# Shaping a minibinder for an FBD domain

How does a small helical protein cover an oily patch that has charges all around it? That is the problem posed by this site on an FBD domain-containing protein from Brassicaceae, where valine, phenylalanine and cysteine side chains lie among acidic and basic ones. Every structure here is computed, and every effect on binding is a call drawn from a prediction of the interface, not from a measurement.

Target sequence: MSNIKSLHLSPDSLEVFYFCCDSLPVLNKLLNLSIESDEEKGWQVMPRLLNNSPNLQTLVIKGLVHRVTDKCGDACACICEKERETLCCLSKCRVKVLEISGYGGSRGELKQMRHFLGKLECLEAVRVCVEEDSNYLRANLMTLPRVSSKCDIRFI

Starting binder, 64 residues: SSPARREVEQMYRLLRAFGFSPEEIIEGFERGIARLENDPENTERLRAAKARLERFKALAEELQ

Computed backbone of the complex, before any changes:
């Protein structure tokens, strides 16, 4: 199968995967996944990537803003009612490091961060690169509930 | 070649490494384009996707 340890996907590459990959092979060796978001493209392939990467350690998301679709699935907060959130694959994702860049502090971005912190049970570190730093923005993130008791949030 | 052209080639090679045939890649992308055509707000996205499809077809001939 694949021996890939690190994978970076541009917005166009995410779209290609969504179009071409009804199923993905199991990526047993994948340790680092980096995706780049675009407001005109969705996250429809993200559940497949996460579900097929059982040994993933680090998830890097360059921008949380993306096109909302009914197929963003359980990686995306924007379509989840409370009942649908119980079907989220993130609760089985064993990622230890989450890095977010391009964080602007919008309500949608905060909702997405709340979703990640509420589902990723194995998180040890969250690193957030902010566009404009402020005490308000930091406080909003630092007060979010964290399902992982060991999760440390740092701003970079 | 341009950074965008290299990215398309890298993506094609990755899909081949995942076990998708050239035909499966092309047919999958054609289905994706058809979905974009159902939404008139997708005009620029559709144009870009069609250009990428032509690049995949060329790669399938070159790299078979």
């Amino acid at each position: 199968m694949s021996n890939i340890k690190s994978l970076h996907l541009s917005p166009d590459s995410l779209e290609v995967f969504y179009f071409c990959c009804d199923s993905l092979p199991v990526l047993n060796k994948l340790l680092n996944l980096s995706i780049e978001s675009d407001e005109e493209k969705g996250w429809q392939v993200m559940p497949r990537l996460l579900n097929n990467s059982p040994n993933l350690q680090t998830l890097v998301i360059k921008g949380l803003v993306h096109r909302v679709t009914d197929k963003c699935g359980d990686a995306c907060a924007c379509i989840c009612e409370k009942e649908r959130e119980t079907l989220c694959c993130l609760s089985k994702c064993r990622v230890k490091v989450l890095e977010i860049s391009g964080y602007g502090g919008s309500r949608g971005e905060l909702k997405q961060m709340r979703h990640f912190l509420g589902k990723l049970e194995c998180l040890e570190a969250v690193r957030v690169c902010v566009e404009e730093d402020s005490n308000y923005l930091r406080a909003n993130l630092m007060t979010l509930p964290r399902v992982s008791s060991k999760c440390d949030i740092r701003f970079i | 070649s341009s950074p965008a052209r290299r990215e398309v080639e890298q993506m094609y090679r990755l899909l081949r490494a995942f076990g998708f045939s050239p035909e499966e890649i092309i047919e999958g992308f054609e289905r994706g384009i058809a979905r974009l055509e159902n939404d008139p707000e997708n005009t620029e996205r559709l144009r870009a996707a069609k250009a990428r499809l032509e690049r995949f077809k060329a790669l399938a001939e070159e790299l078979q």

Each candidate makes one swap in the running best, which at first is the starting binder.

## Helix 3 and the charged rim

Problem: The first candidate swaps F to Y at position 56, where the ring rests on target V16. How should it rank against the running best?

Solution: Above it in predicted binding, so Y56 is carried forward. Tyrosine still rests on target V16. It may suit the spot by keeping the ring and adding a polar tip, though no new contact explains the gain.

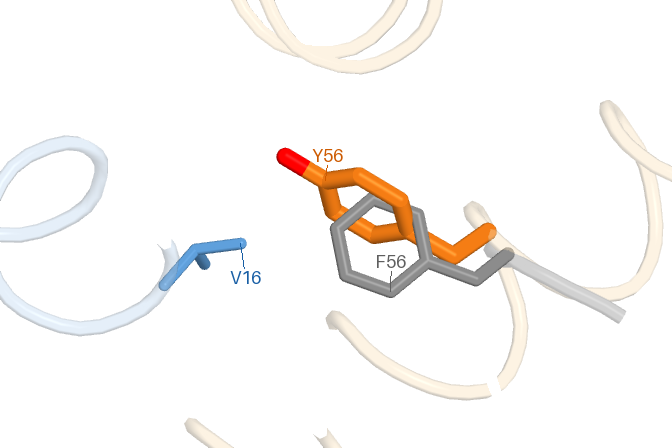
F to Y at position 56 beside target V16, with the old side chain gray, the new one orange and the target blue. In every panel, a dashed line is a polar contact in that particular model; the description keeps to bonds found in a majority of the models.

Problem: Binder R45 forms a salt bridge with target E15, hydrogen-bonds to the backbone of target E40, and lies near the target's positive K41 and R67. With R to E at position 45, does binding drop?

Solution: Yes, predicted binding drops steeply. The binder can no longer be placed reliably. Trading attraction to the target's acids for repulsion may be the cause in this version of the binder.

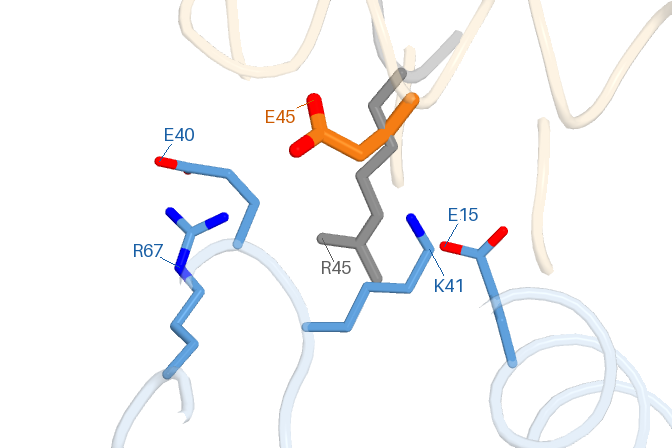
R to E at position 45, overlaid on the earlier pose, with target E15, E40, K41 and R67.

Problem: Binder A48 makes no lasting contact with the target. Is A to K at position 48 an improvement?

Solution: No, it is predicted to be on par, and alanine stays. Lysine finds no steady partner either, which probably explains why its charge matters little.

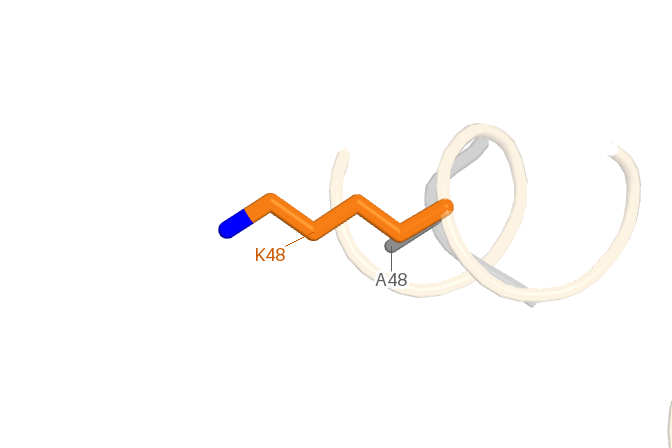
A to K at position 48, with no target residue close enough to draw.

Problem: R to N at position 45 removes the arginine that holds target E15 and the backbone of target E40. Where should this candidate rank?

Solution: Level with the running best in the prediction, so it is not kept. Asparagine only grazes target E40 and K41, while salt bridges appear from binder R31 to target D22 and from binder E41 to target R67. These may offset the lost bonds.

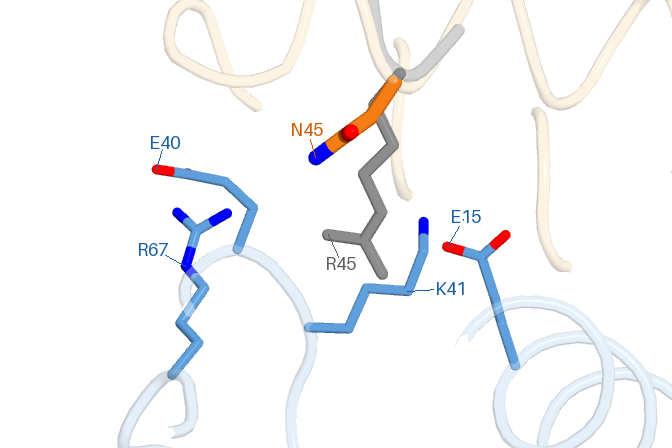
R to N at position 45, with target E15, E40, K41 and R67.

Problem: Binder L46 has no steady hold on the target. Judge L to E at position 46: does binding drop?

Solution: No, predicted binding climbs, and E46 joins the running best. Glutamate has no steady partner either. Elsewhere, binder L15 and F18 gain packing on target F17 and I4 respectively, while binder E7 loses hydrogen bonds. The benefit seems indirect, perhaps because a polar side chain suits this position better.

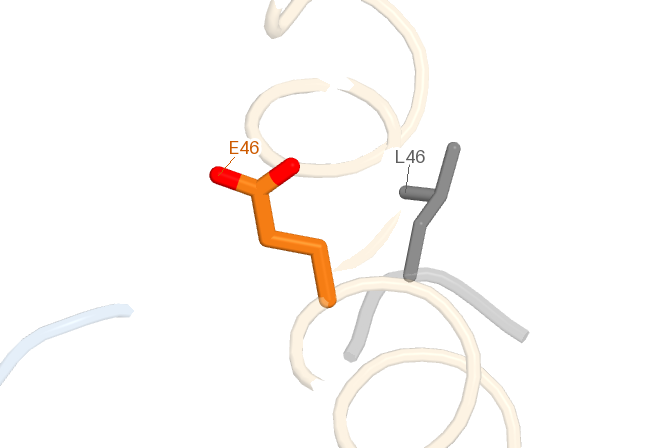
L to E at position 46, with the old binder overlaid on the new pose.

## The hydrophobic patch

Problem: On helix 1, binder L14 lies against target L9 and F17. Is L to I at position 14 an improvement?

Solution: No, it is a predicted step backward. Isoleucine only skims target M1, L7 and F17, and binder F29 and R31 lose touch with target C20. Branching next to the backbone may fit this helical position poorly.

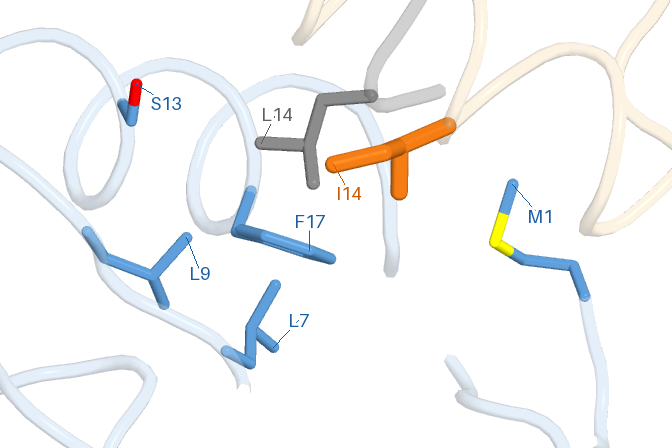
L to I at position 14, with target M1, L7, L9 and F17.

Problem: On helix 2, binder F29 covers target V16 and C20. How should F to W at position 29 rank?

Solution: Far below the running best in predicted binding. No dependable pose emerges, so the new contacts are unknown. The larger double ring plausibly overfills the space that phenylalanine occupies.

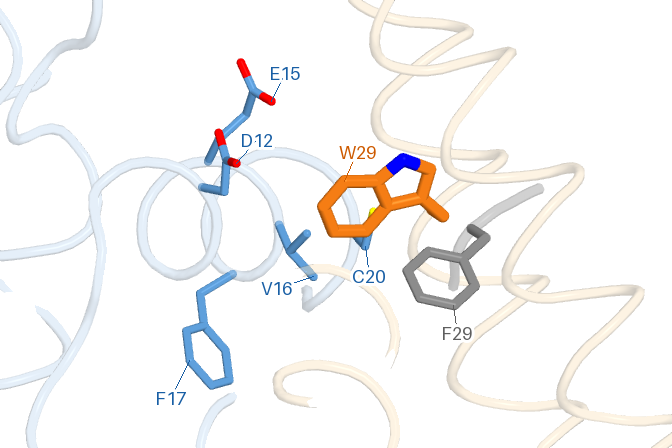
F to W at position 29, overlaid on the earlier pose, with target V16, F17 and C20.

Problem: Binder F18, on helix 1, nestles among target I4, L7, F17, L24, P25 and L27. With F to I at position 18, does binding drop?

Solution: Yes, computed binding falls sharply. Isoleucine keeps target F17, P25 and L27 but misses the others. Being hydrophobic is apparently not enough without the reach and broad face of the ring.

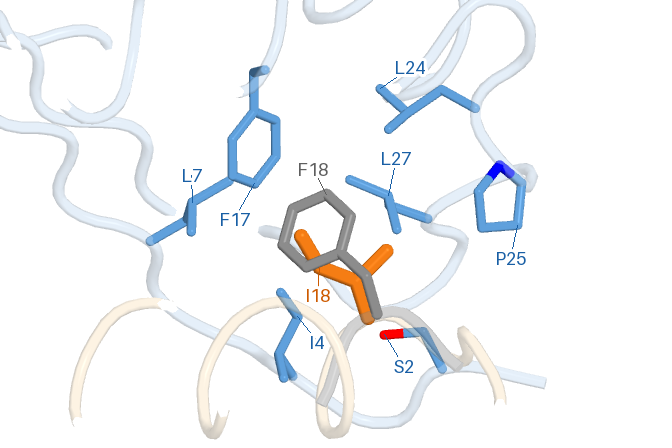
F to I at position 18, among target I4, L7, F17, L24, P25 and L27.

## Arginines around the rim

Problem: Binder R52, on helix 3, forms salt bridges with target D12 and E15, close to target K41. Is R to E at position 52 an improvement?

Solution: No, the prediction is a long step backward. The bridges vanish, glutamate sits near the negative D12 of the target, and the binder shifts. Attraction has probably become repulsion.

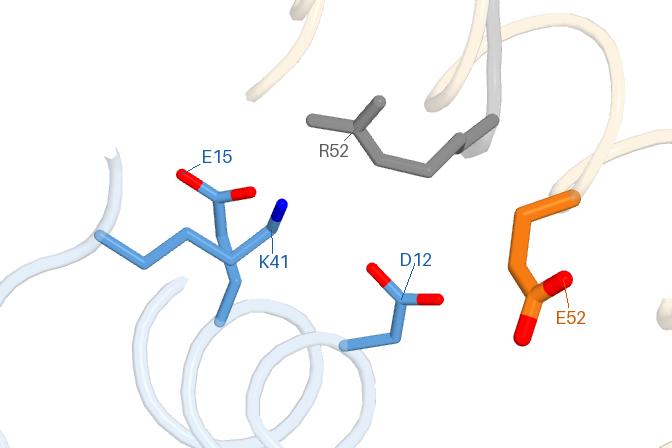
R to E at position 52, with target D12, E15 and K41.

Problem: Binder R31, on helix 2, pairs with target D22 and hydrogen-bonds to the backbone of target C20. Where should R to K at position 31 rank?

Solution: Far below the running best, as modelled. Lysine holds nothing steadily and the pose moves. Since the charge is unchanged, arginine's longer reach and forked hydrogen-bonding tip are the likely difference.

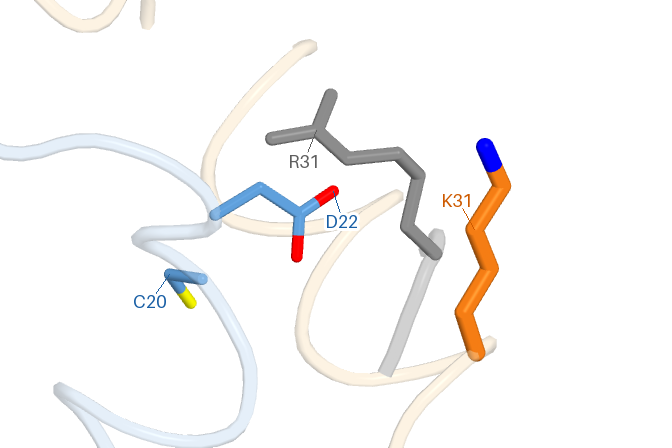
R to K at position 31, with target C20 and D22.

Problem: In the running best, which now carries E46, binder R45 pairs with target E40 and presses against the like-charged target R67. When R to E at position 45 is tried again, does binding drop?

Solution: No, this time predicted binding climbs, and E45 is carried forward. Glutamate lies against target R67, presumably easing the repulsion, and binder L53 gains packing on target F19. Only position 46 separates this candidate from the earlier one with the same swap, so a neighbour can reverse a predicted effect.

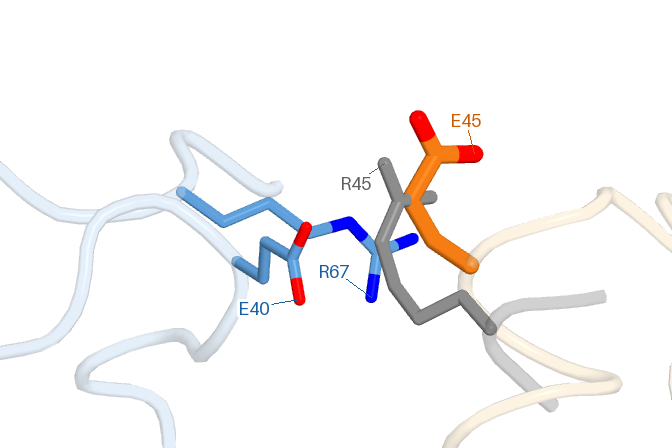
R to E at position 45, with target E40 and R67.

## The end of helix 1 and its loop

Problem: Binder F20, in the loop, leans on target C21. Is F to E at position 20 an improvement?

Solution: No, it is computed to be on par, and phenylalanine stays. Glutamate just brushes target C21, which suggests that the ring's packing there contributes little.

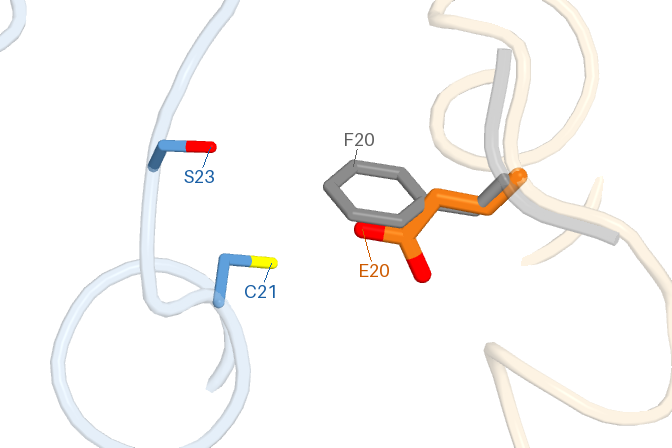
F to E at position 20, with target C21 and S23.

Problem: Binder F18 now sits against target F17, L24 and P25. How should F to E at position 18 rank?

Solution: Far below the running best in predicted binding. Glutamate hydrogen-bonds to target S2 and keeps target P25, but lets go of target F17 and L24. That bond probably cannot repay the cost of putting a charge in an oily hollow.

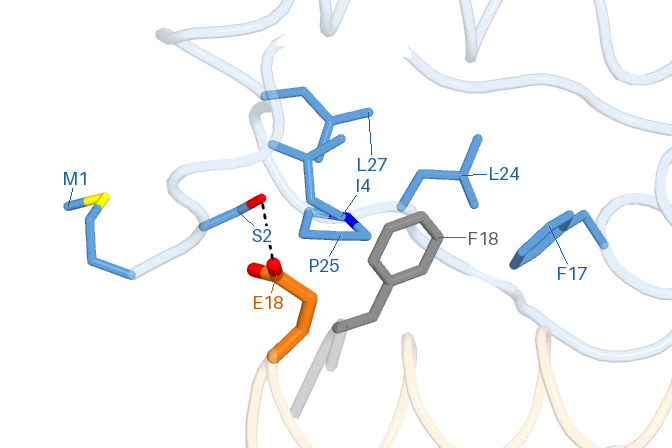
F to E at position 18, with target S2, F17, L24 and P25.

## The flanks of helices 3 and 1

Problem: Binder E45 rests against target R67. Judge E to M at position 45: does binding drop?

Solution: Yes, modelled binding drops a long way. Methionine settles on target E15 and F19 instead, the pose shifts, and binder M11 leaves target D12 and V16. The oily side chain may draw the binder into a poorer arrangement.

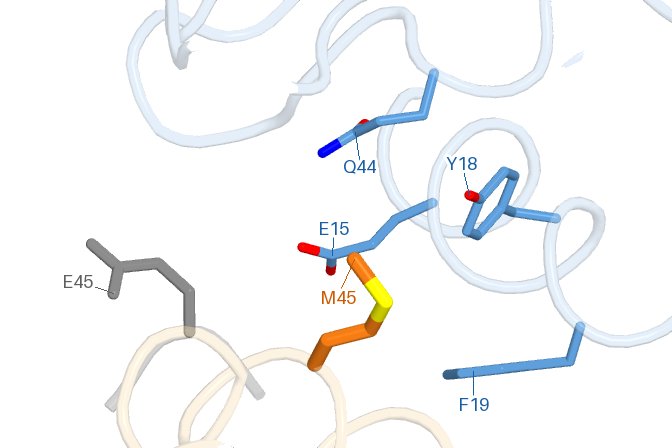
E to M at position 45, with the old binder overlaid on the new pose beside target E15, Y18 and F19.

Problem: Binder E46 makes only glancing contact with target R67. Is E to Y at position 46 an improvement?

Solution: No, it is a large predicted step backward. Tyrosine finds no steady partner, and binder E45 loses its contact with target R67. As with leucine, a bulky, largely nonpolar group here may unsettle its surroundings.

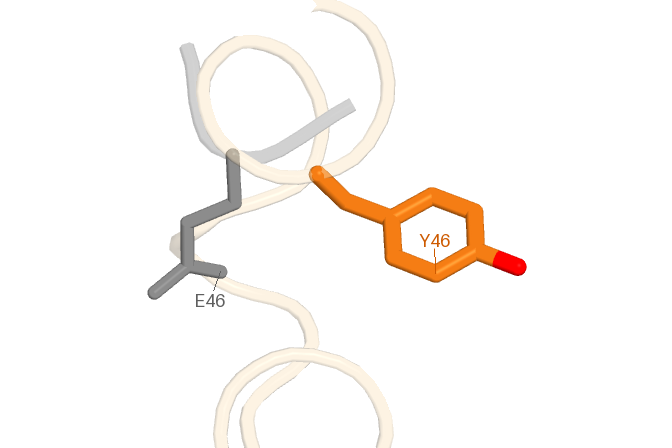
E to Y at position 46, with the old binder overlaid on the new pose.

Problem: Binder L14 now lies on target L7 and F17. Where should L to N at position 14 rank?

Solution: Level with the running best in predicted binding, and leucine stays. Asparagine lightly touches target L7, H8, L9 and F17, while binder F18 picks up target I4 and L7. A hydrophobic residue seems optional here, so isoleucine's earlier trouble may have been its shape.

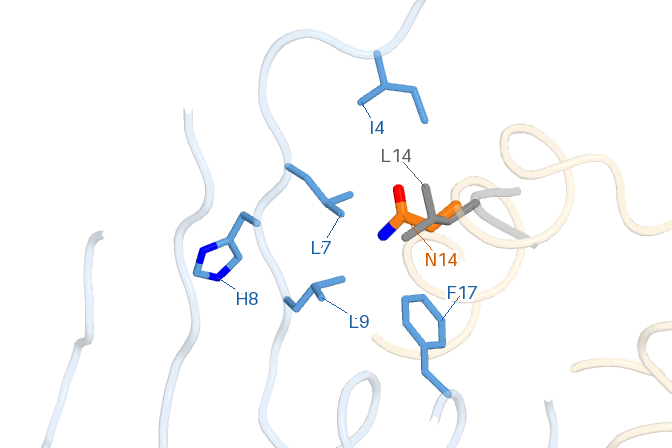
L to N at position 14, with target L7, H8, L9 and F17.

Problem: Binder A49, on helix 3, scarcely reaches target E15. With A to H at position 49, does binding drop?

Solution: Yes, it is predicted to drop heavily. Histidine presses on target E15, and binder M11 loses target D12. The ring may crowd a gap that suits a small side chain.

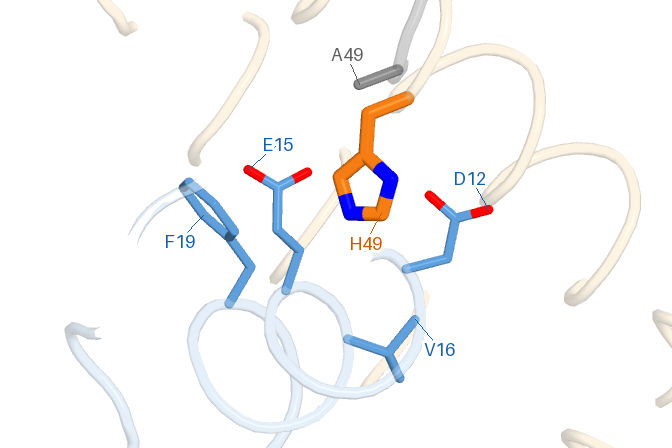
A to H at position 49, with the old binder overlaid on the new pose beside target D12, E15, V16 and F19.

Problem: E to T at position 46 replaces the glutamate that grazes target R67. Is it an improvement?

Solution: No, the prediction puts it on par, and it is not kept. Threonine makes no lasting target contact, which suggests that the negative charge is dispensable here.

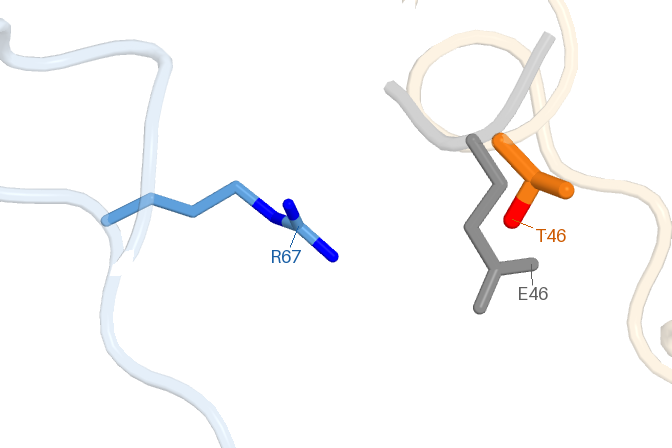
E to T at position 46, with target R67.

Problem: E to Q at position 46 turns that same glutamate, at the fringe of target R67, into a neutral amide. How should it rank?

Solution: Level with the running best, as computed, so E46 stays. Glutamine has no steady partner, again consistent with a position that favors polarity more than any particular bond.

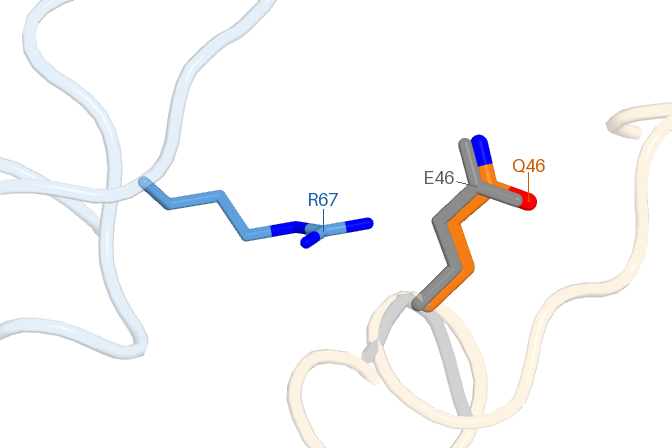
E to Q at position 46, with target R67.

## The whole interface

The overall best design carries F to Y at position 56, L to E at position 46 and R to E at position 45. Its predicted binding is far better than that of the start, and its interface is modelled with confidence.

Final sequence: SSPARREVEQMYRLLRAFGFSPEEIIEGFERGIARLENDPENTEEERAAKARLERYKALAEELQ

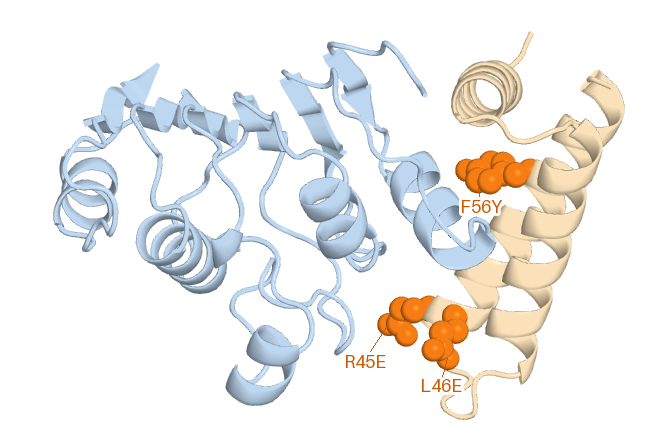
The final complex, with the target pale blue, the binder pale orange and the changed side chains as orange spheres.

What does this target want from a binder? On the hydrophobic patch, the predictions favor phenylalanine at binder position 18, against target F17, L24 and P25, and at position 29, against target V16 and C20. They prefer tyrosine at position 56, which in the final model lies on target V16 and hydrogen-bonds to target D12.

Around the rim, they favor arginine at binder positions 31 and 52, paired with target D22 and E15 respectively. Position 46 does best with a polar residue such as E, T or Q. Glutamate is favored at position 45, beside target R67, with binder E46 in place but not with L46. Positions 20 and 48 tolerate the charged residues tried, and position 14 accepts asparagine.

The predictions argue against a smaller or charged residue at binder position 18, extra bulk at 29 or 49, lysine at 31, an acid at 52, isoleucine at 14, methionine at 45, and leucine or tyrosine at 46.